The binder covers a surface of β-strands and adjoining loops on a CBM2 domain-containing protein from Cyanophyceae. One target strand offers its backbone for pairing, with a hydrophobic patch on one side and exposed tryptophans among polar residues on the other. The 88-residue minibinder lays its second strand along this edge and rests two helices beside it. All structures and binding effects described here come from computation, not measurement.

Target sequence: MQSDWQSGFCFDFQVINQGNTKVRDWQVKFQMNQAAINNSWNGNFRPQGSYYVVTPLDWGRVIEPRQSQYLGFCANKLGSDYQPRQISVTGS

Starting design: QNESTGTIVSPDGTLVIKIKHFELNFSPSMSDRQVMRTAARFARRHARYMRGGVPESAREQNRREVAQMAATIRREAEEFIARKRAAQ

Predicted starting complex, target first:
Amino acid sequence: MQSDWQSGFCFDFQVINQGNTKVRDWQVKFQMNQAAINNSWNGNFRPQGSYYVVTPLDWGRVIEPRQSQYLGFCANKLGSDYQPRQISVTGS
Amino acid sequence: QNESTGTIVSPDGTLVIKIKHFELNFSPSMSDRQVMRTAARFARRHARYMRGGVPESAREQNRREVAQMAATIRREAEEFIARKRAAQ
Repeated sequence: MQSDWQSGFCFDFQVINQGNTKVRDWQVKFQMNQAAINNSWNGNFRPQGSYYVVTPLDWGRVIEPRQSQYLGFCANKLGSDYQPRQISVTGS
Repeated sequence: QNESTGTIVSPDGTLVIKIKHFELNFSPSMSDRQVMRTAARFARRHARYMRGGVPESAREQNRREVAQMAATIRREAEEFIARKRAAQ
């Protein structure tokens, strides 16, 4: 049934430190092809080649043990291959 | 509202990302009022996620980001209404 018209989507990320020590300067990466970010929050979302790299804002650079940072984006769909792929996270 | 979840673990197992995916859908069968109401509900629901974990020192910037998100969603709803009317 083609009765729905989708105008966009949002992804909310909760980055959780499951370890016993602080995590600093975490990064999230993801590939996104047929979508364009129109709004983002709580992170710096920057395209790098075929990926977006997300870095924390100053207040979010450190995640204490068992704590989380919340961030995300909304995007317009540009085609059928719009969903983020190959999502990964690192930190120090 | 469509919603999905996922979980990603960092290579060393220290970091986990939990993901919620929300889609905003409008239907040609919706009245203009229903479209606008759907957009407003979506924006309010999503704002709750955007406010999570934000320290007091970042609340002003966060409020601006929430307002910008809500404005973008409202504009999308208005554009859908215009396209729906043009297709009539």

Every substitution is in the binder. Each variant is built on and compared with the current lead, initially the starting design.

## I8→L + F26→Y

In the computational screen, I8→L + F26→Y is predicted to leave binding about unchanged. Leucine in the first strand meets target I87 just as isoleucine does. In the second strand, F26 only grazes target D4, W5 and Q6, whereas tyrosine settles against target S7, to no evident advantage. The starting design remains the lead.

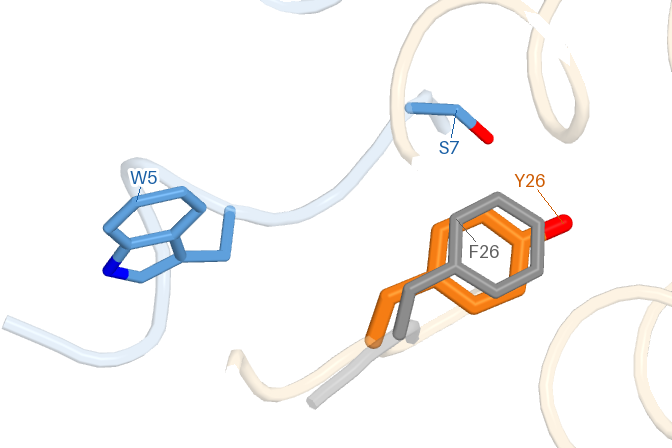
F26→Y near target W5 and S7, with the old side chain gray, the new one orange and target residues blue. Each close-up shows one of several predicted models, with close polar atoms joined by dashes; the text goes by what most predictions agree on, which may be fewer bonds.

## I8→Y + H46→F

The I8→Y + H46→F variant is expected to lose affinity, and is set aside. Y8 still contacts target I87. In the first helix, H46 touches target C10 and W41 and hydrogen-bonds to target D12; phenylalanine keeps C10 and W41 but exchanges D12 for target C74. A larger, nonpolar ring may fit poorly here, although its effect cannot be separated from that of Y8.

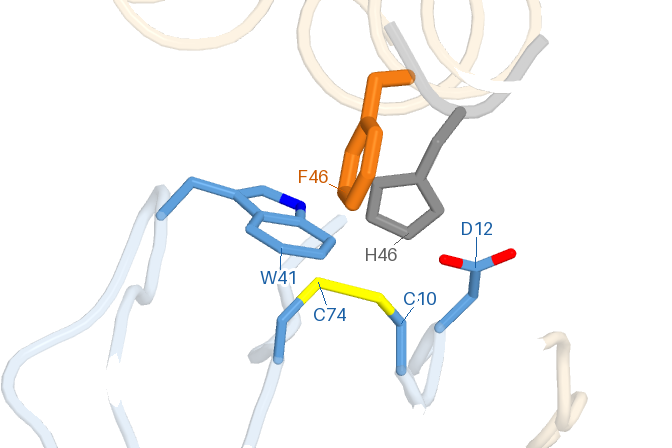
H46→F among target C10, D12, W41 and C74.

## I17→L + G52→R

Relative to the current lead, I17→L + G52→R strengthens the modelled association. Leucine retains the second strand's hydrophobic contacts with target F13, V28 and V89, while binder L15 and V16 gain contacts with target V15 and I16, respectively. In a binder loop, arginine lies against target Y70, which glycine scarcely reaches. Either substitution could be responsible, and both are carried forward.

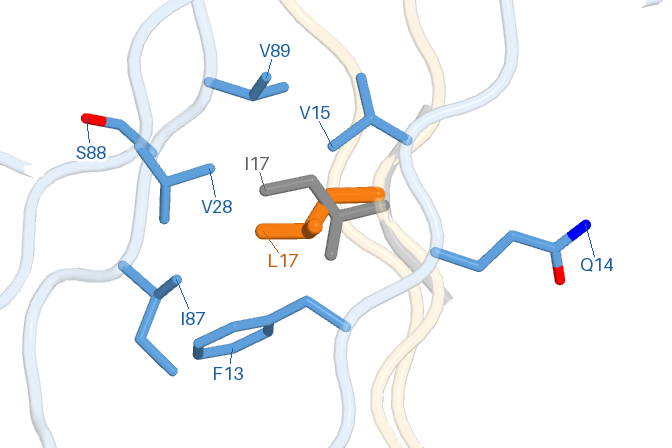
I17→L beside target F13, V15, V28 and V89.

## T14→I + V16→T

For T14→I + V16→T, the model expects binding to hold. Loop position 14 and strand position 16 keep their backbone hydrogen bonds to target Q18 and I16, which require no particular side chain. T16 adds a hydrogen bond to target Q18 while binder G13 loses its own, perhaps an even exchange. Neither substitution is retained.

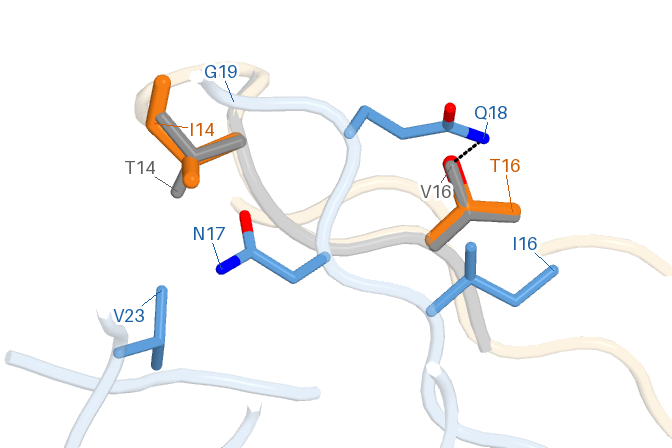
T14→I and V16→T along target I16, N17 and Q18.

## L17→W + L24→H

With L17→W + L24→H, predicted binding is diminished, and the lead stands. Both strand residues gain contacts: tryptophan adds target V15 and L71, and histidine lies against target G8, F9, C10 and C74. Yet binder G13, L15 and I19 lose their respective contacts with target Q18, V15 and I87. The added bulk may unsettle the paired strand, costing more than the new contacts return.

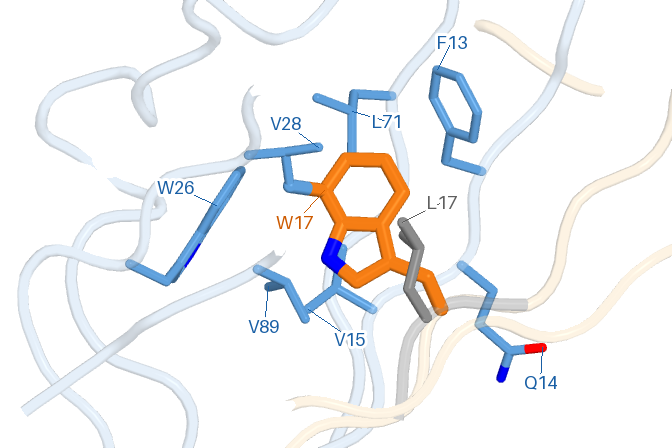
L17→W among target F13, V15, V28, L71 and V89.

## S27→D + E65→G

The screen predicts essentially unchanged binding for S27→D + E65→G. Loop residue S27 only brushes target W5, and aspartate finds no lasting partner. In this lead, position 65 of the second helix makes no persistent contact as either glutamate or glycine. Little appears to be at stake, and the pair is not adopted.

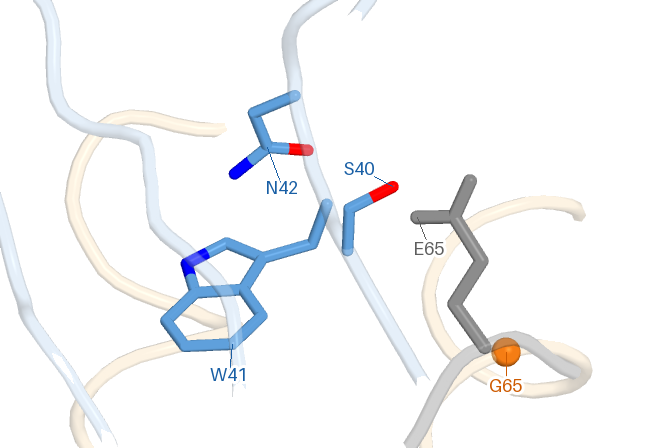
E65→G near target S40, W41 and N42.

## I19→S + S27→G

The I19→S + S27→G variant is expected to keep roughly the affinity of the current lead, which stays in place. Serine at strand position 19 still meets target F11 and F13 but no longer reaches target I87. G27 gives up a faint contact with target W5, and binder M50 loses its backbone hydrogen bond to target N42. These losses appear tolerable.

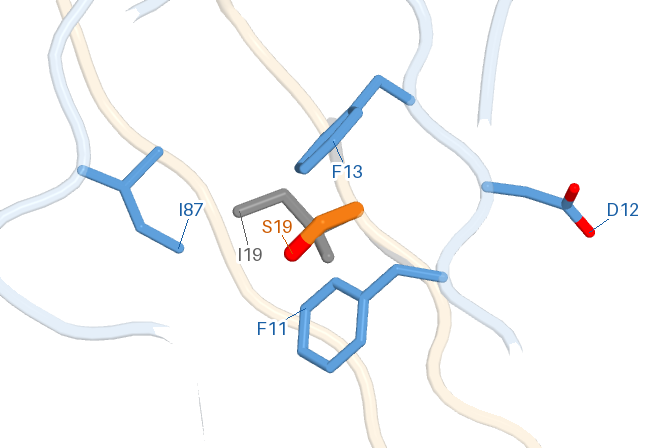
I19→S beside target F11, F13 and I87.

## V9→K + Y49→K

Compared with the current lead, V9→K + Y49→K does not appreciably alter the computed association. Position 9, in the first strand, remains marginal to target V89. In the first helix, lysine contacts target D12 as tyrosine does, but no salt bridge appears despite the opposite charges. Neither lysine is kept.

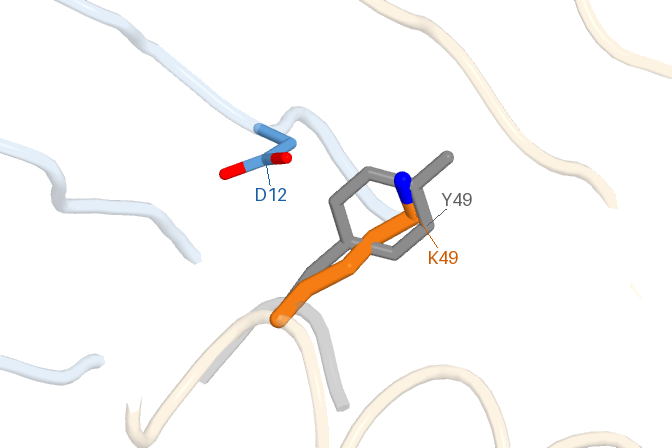
Y49→K next to target D12.

## I19→V

For I19→V, the model expects binding to stay level, so isoleucine remains. The shorter valine preserves contact with target F11 and F13 and loses target I87, as serine does. Together, the two variants suggest that the longer reach of binder I19 is dispensable.

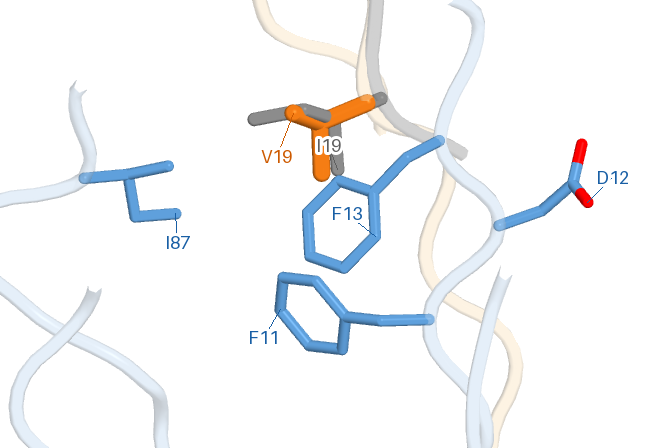
I19→V facing target F11, F13 and I87.

## F22→W

In the F22→W variant, predicted binding is preserved. This strand position keeps its backbone hydrogen bond to target C10, and the larger indole adds packing against target C10 and D12. The extra contact brings no clear benefit, and the lead keeps phenylalanine.

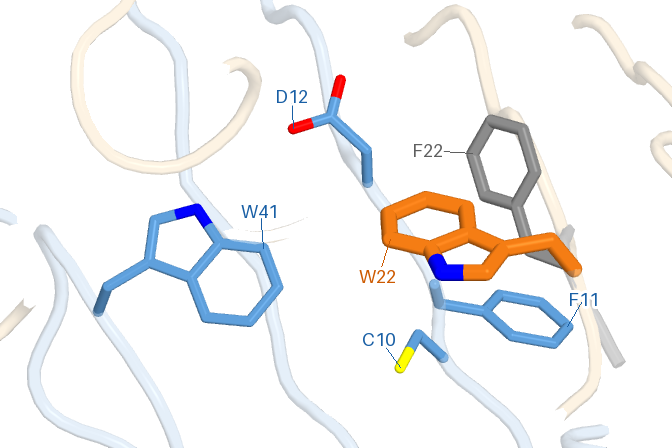
F22→W near target C10, D12 and W41.

## M50→A + Q68→A

In the screen, M50→A + Q68→A is predicted to strengthen binding. Alanine at position 50, in the first helix, keeps methionine's contact with target W41 and its backbone hydrogen bond to target N42. In the second helix, A68 just grazes target N39, where glutamine has no stable partner.

Elsewhere, binder N62 and E65 gain hydrogen bonds to target N42, and binder V54 meets target W59, although binder H46 leaves target W41. Smaller side chains may let the helices settle more closely, but neither substitution is tested alone. Both enter the lead.

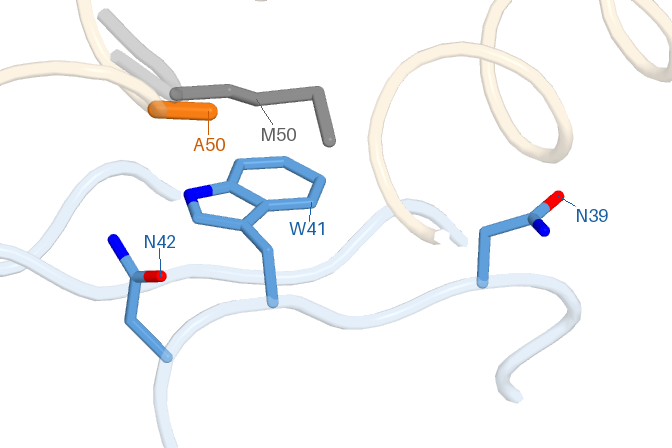
M50→A beside target N39, W41 and N42.

## E23→D

The E23→D variant is expected to match the current lead in affinity, and is not taken up. In the second strand, glutamate forms a salt bridge with target K77 and both touches and hydrogen-bonds to target Y82. The shorter aspartate keeps only the salt bridge, suggesting that the Y82 contacts contribute little.

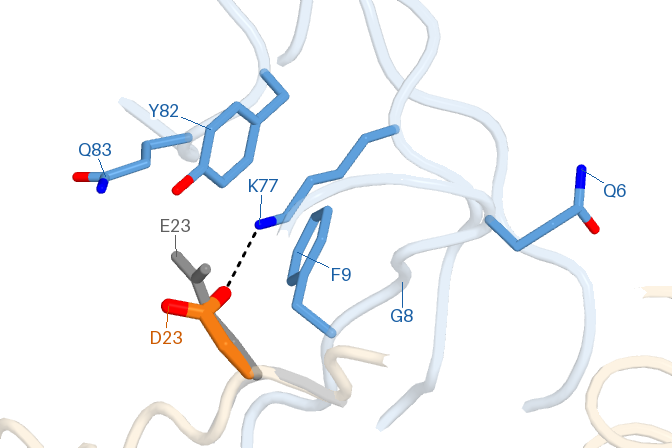
E23→D near target K77 and Y82.

## I8→T

Relative to the current lead, I8→T leaves the modelled association much the same. Isoleucine rests against target I87, whereas the smaller, more polar threonine only skims target I87, S88 and V89. This first-strand contact seems to bear little load, and the lead is unchanged.

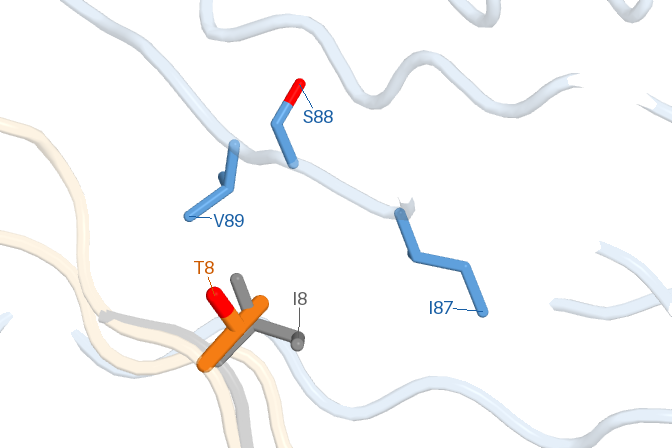
I8→T alongside target I87, S88 and V89.

## A50→F

For A50→F, the model expects binding to fall sharply. Phenylalanine retains the contact with target W41 and the backbone hydrogen bond to target N42, but binder E65 loses its bond to the backbone of N42. That change alone hardly explains so large a drop. A rigid ring plausibly crowds a space that accommodates flexible methionine or compact alanine. A50 stays.

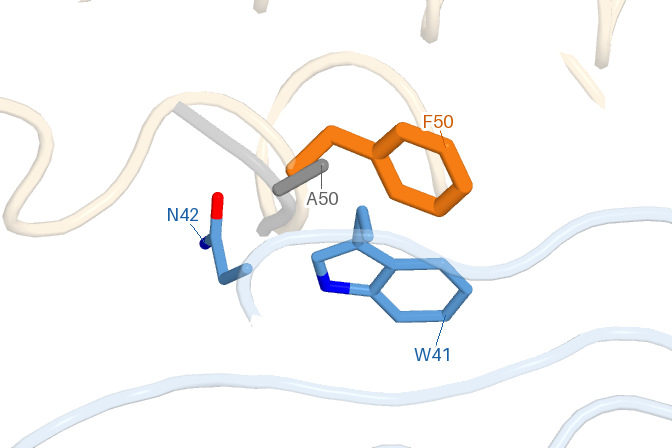
A50→F against target W41 and N42.

## H46→V

With H46→V, predicted binding is enhanced, and valine joins the lead. It gives up histidine's hydrogen bond to target D12, keeps target C10 and restores contact with target W41. Binder N25 and E76 gain hydrogen bonds to target K77 and N38, respectively, while some packing elsewhere lapses.

A compact hydrophobic group appears to suit this site. Since valine also forgoes D12, the predicted weakening with I8→Y + H46→F more likely reflects ring size, or Y8, than the missing hydrogen bond.

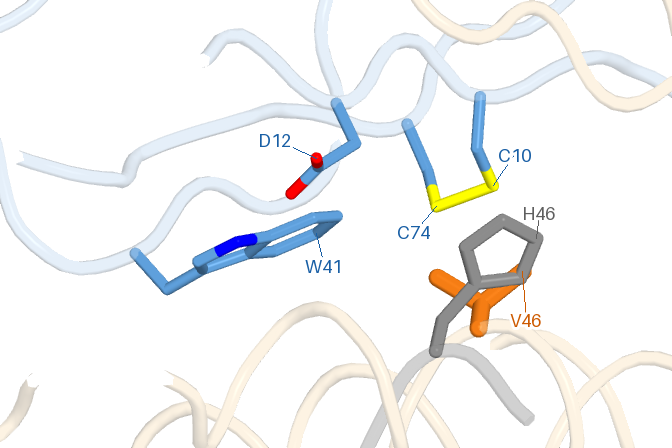
H46→V among target C10, D12, W41 and C74.

## K18→E + E76→L

The screen predicts little change in binding for K18→E + E76→L. Strand position 18 keeps its backbone pairing with target Q14 but loses contact with target I16. In the second helix, leucine cannot make glutamate's hydrogen bonds to target N38 and N76, and only brushes the latter. Such bonds may yield little net gain when water competes for them. Neither substitution is carried forward.

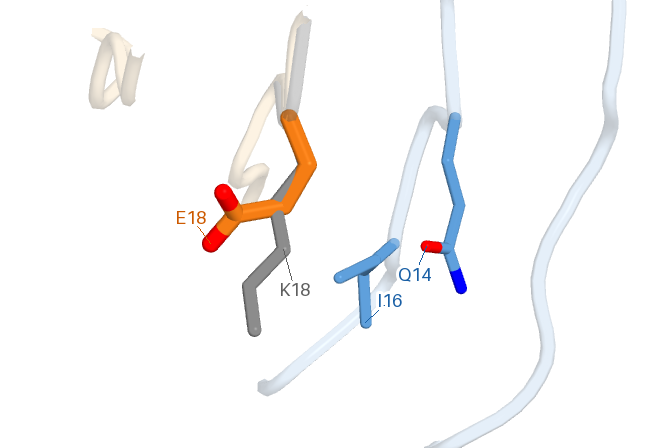
K18→E beside target Q14 and I16.

## What the predictions favor

The best design overall carries I17→L + H46→V + M50→A + G52→R + Q68→A and is predicted to bind far better than the starting design.

Final sequence: QNESTGTIVSPDGTLVLKIKHFELNFSPSMSDRQVMRTAARFARRVARYARRGVPESAREQNRREVAAMAATIRREAEEFIARKRAAQ

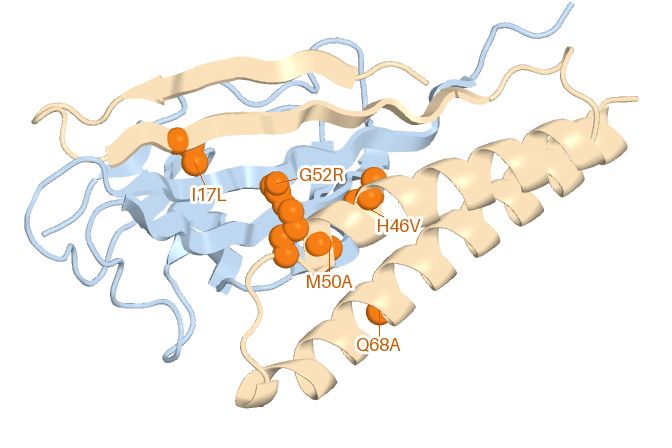
The whole final complex, with the target pale blue, the binder pale orange and side chains that differ from the start as orange spheres.

The predictions favor a binder whose even-numbered residues from 14 to 26 pair, backbone to backbone, with the target edge running from Q18 to W5. Beside this seam, binder L15, L17 and I19 cover the hydrophobic patch around target F13 and V89. Leucine is favored at 17, and arginine at 52, where it meets target Y70 and forms a salt bridge with target D12 in the final model, although the two are only assessed together.

Over target W41, the preference is for small nonpolar side chains: valine at binder position 46 and alanine at 50, the latter introduced with A68. Polar binder residues N62 and E65 engage target N42 alongside them. Binder positions 8, 19 and 23 tolerate shorter side chains, with only acidic ones examined at 23. The predictions argue against aromatic bulk at binder position 50 and, less certainly because the substitutions are paired, at 17 and 46. On this surface they favor a close fit over a larger side chain that merely adds contacts.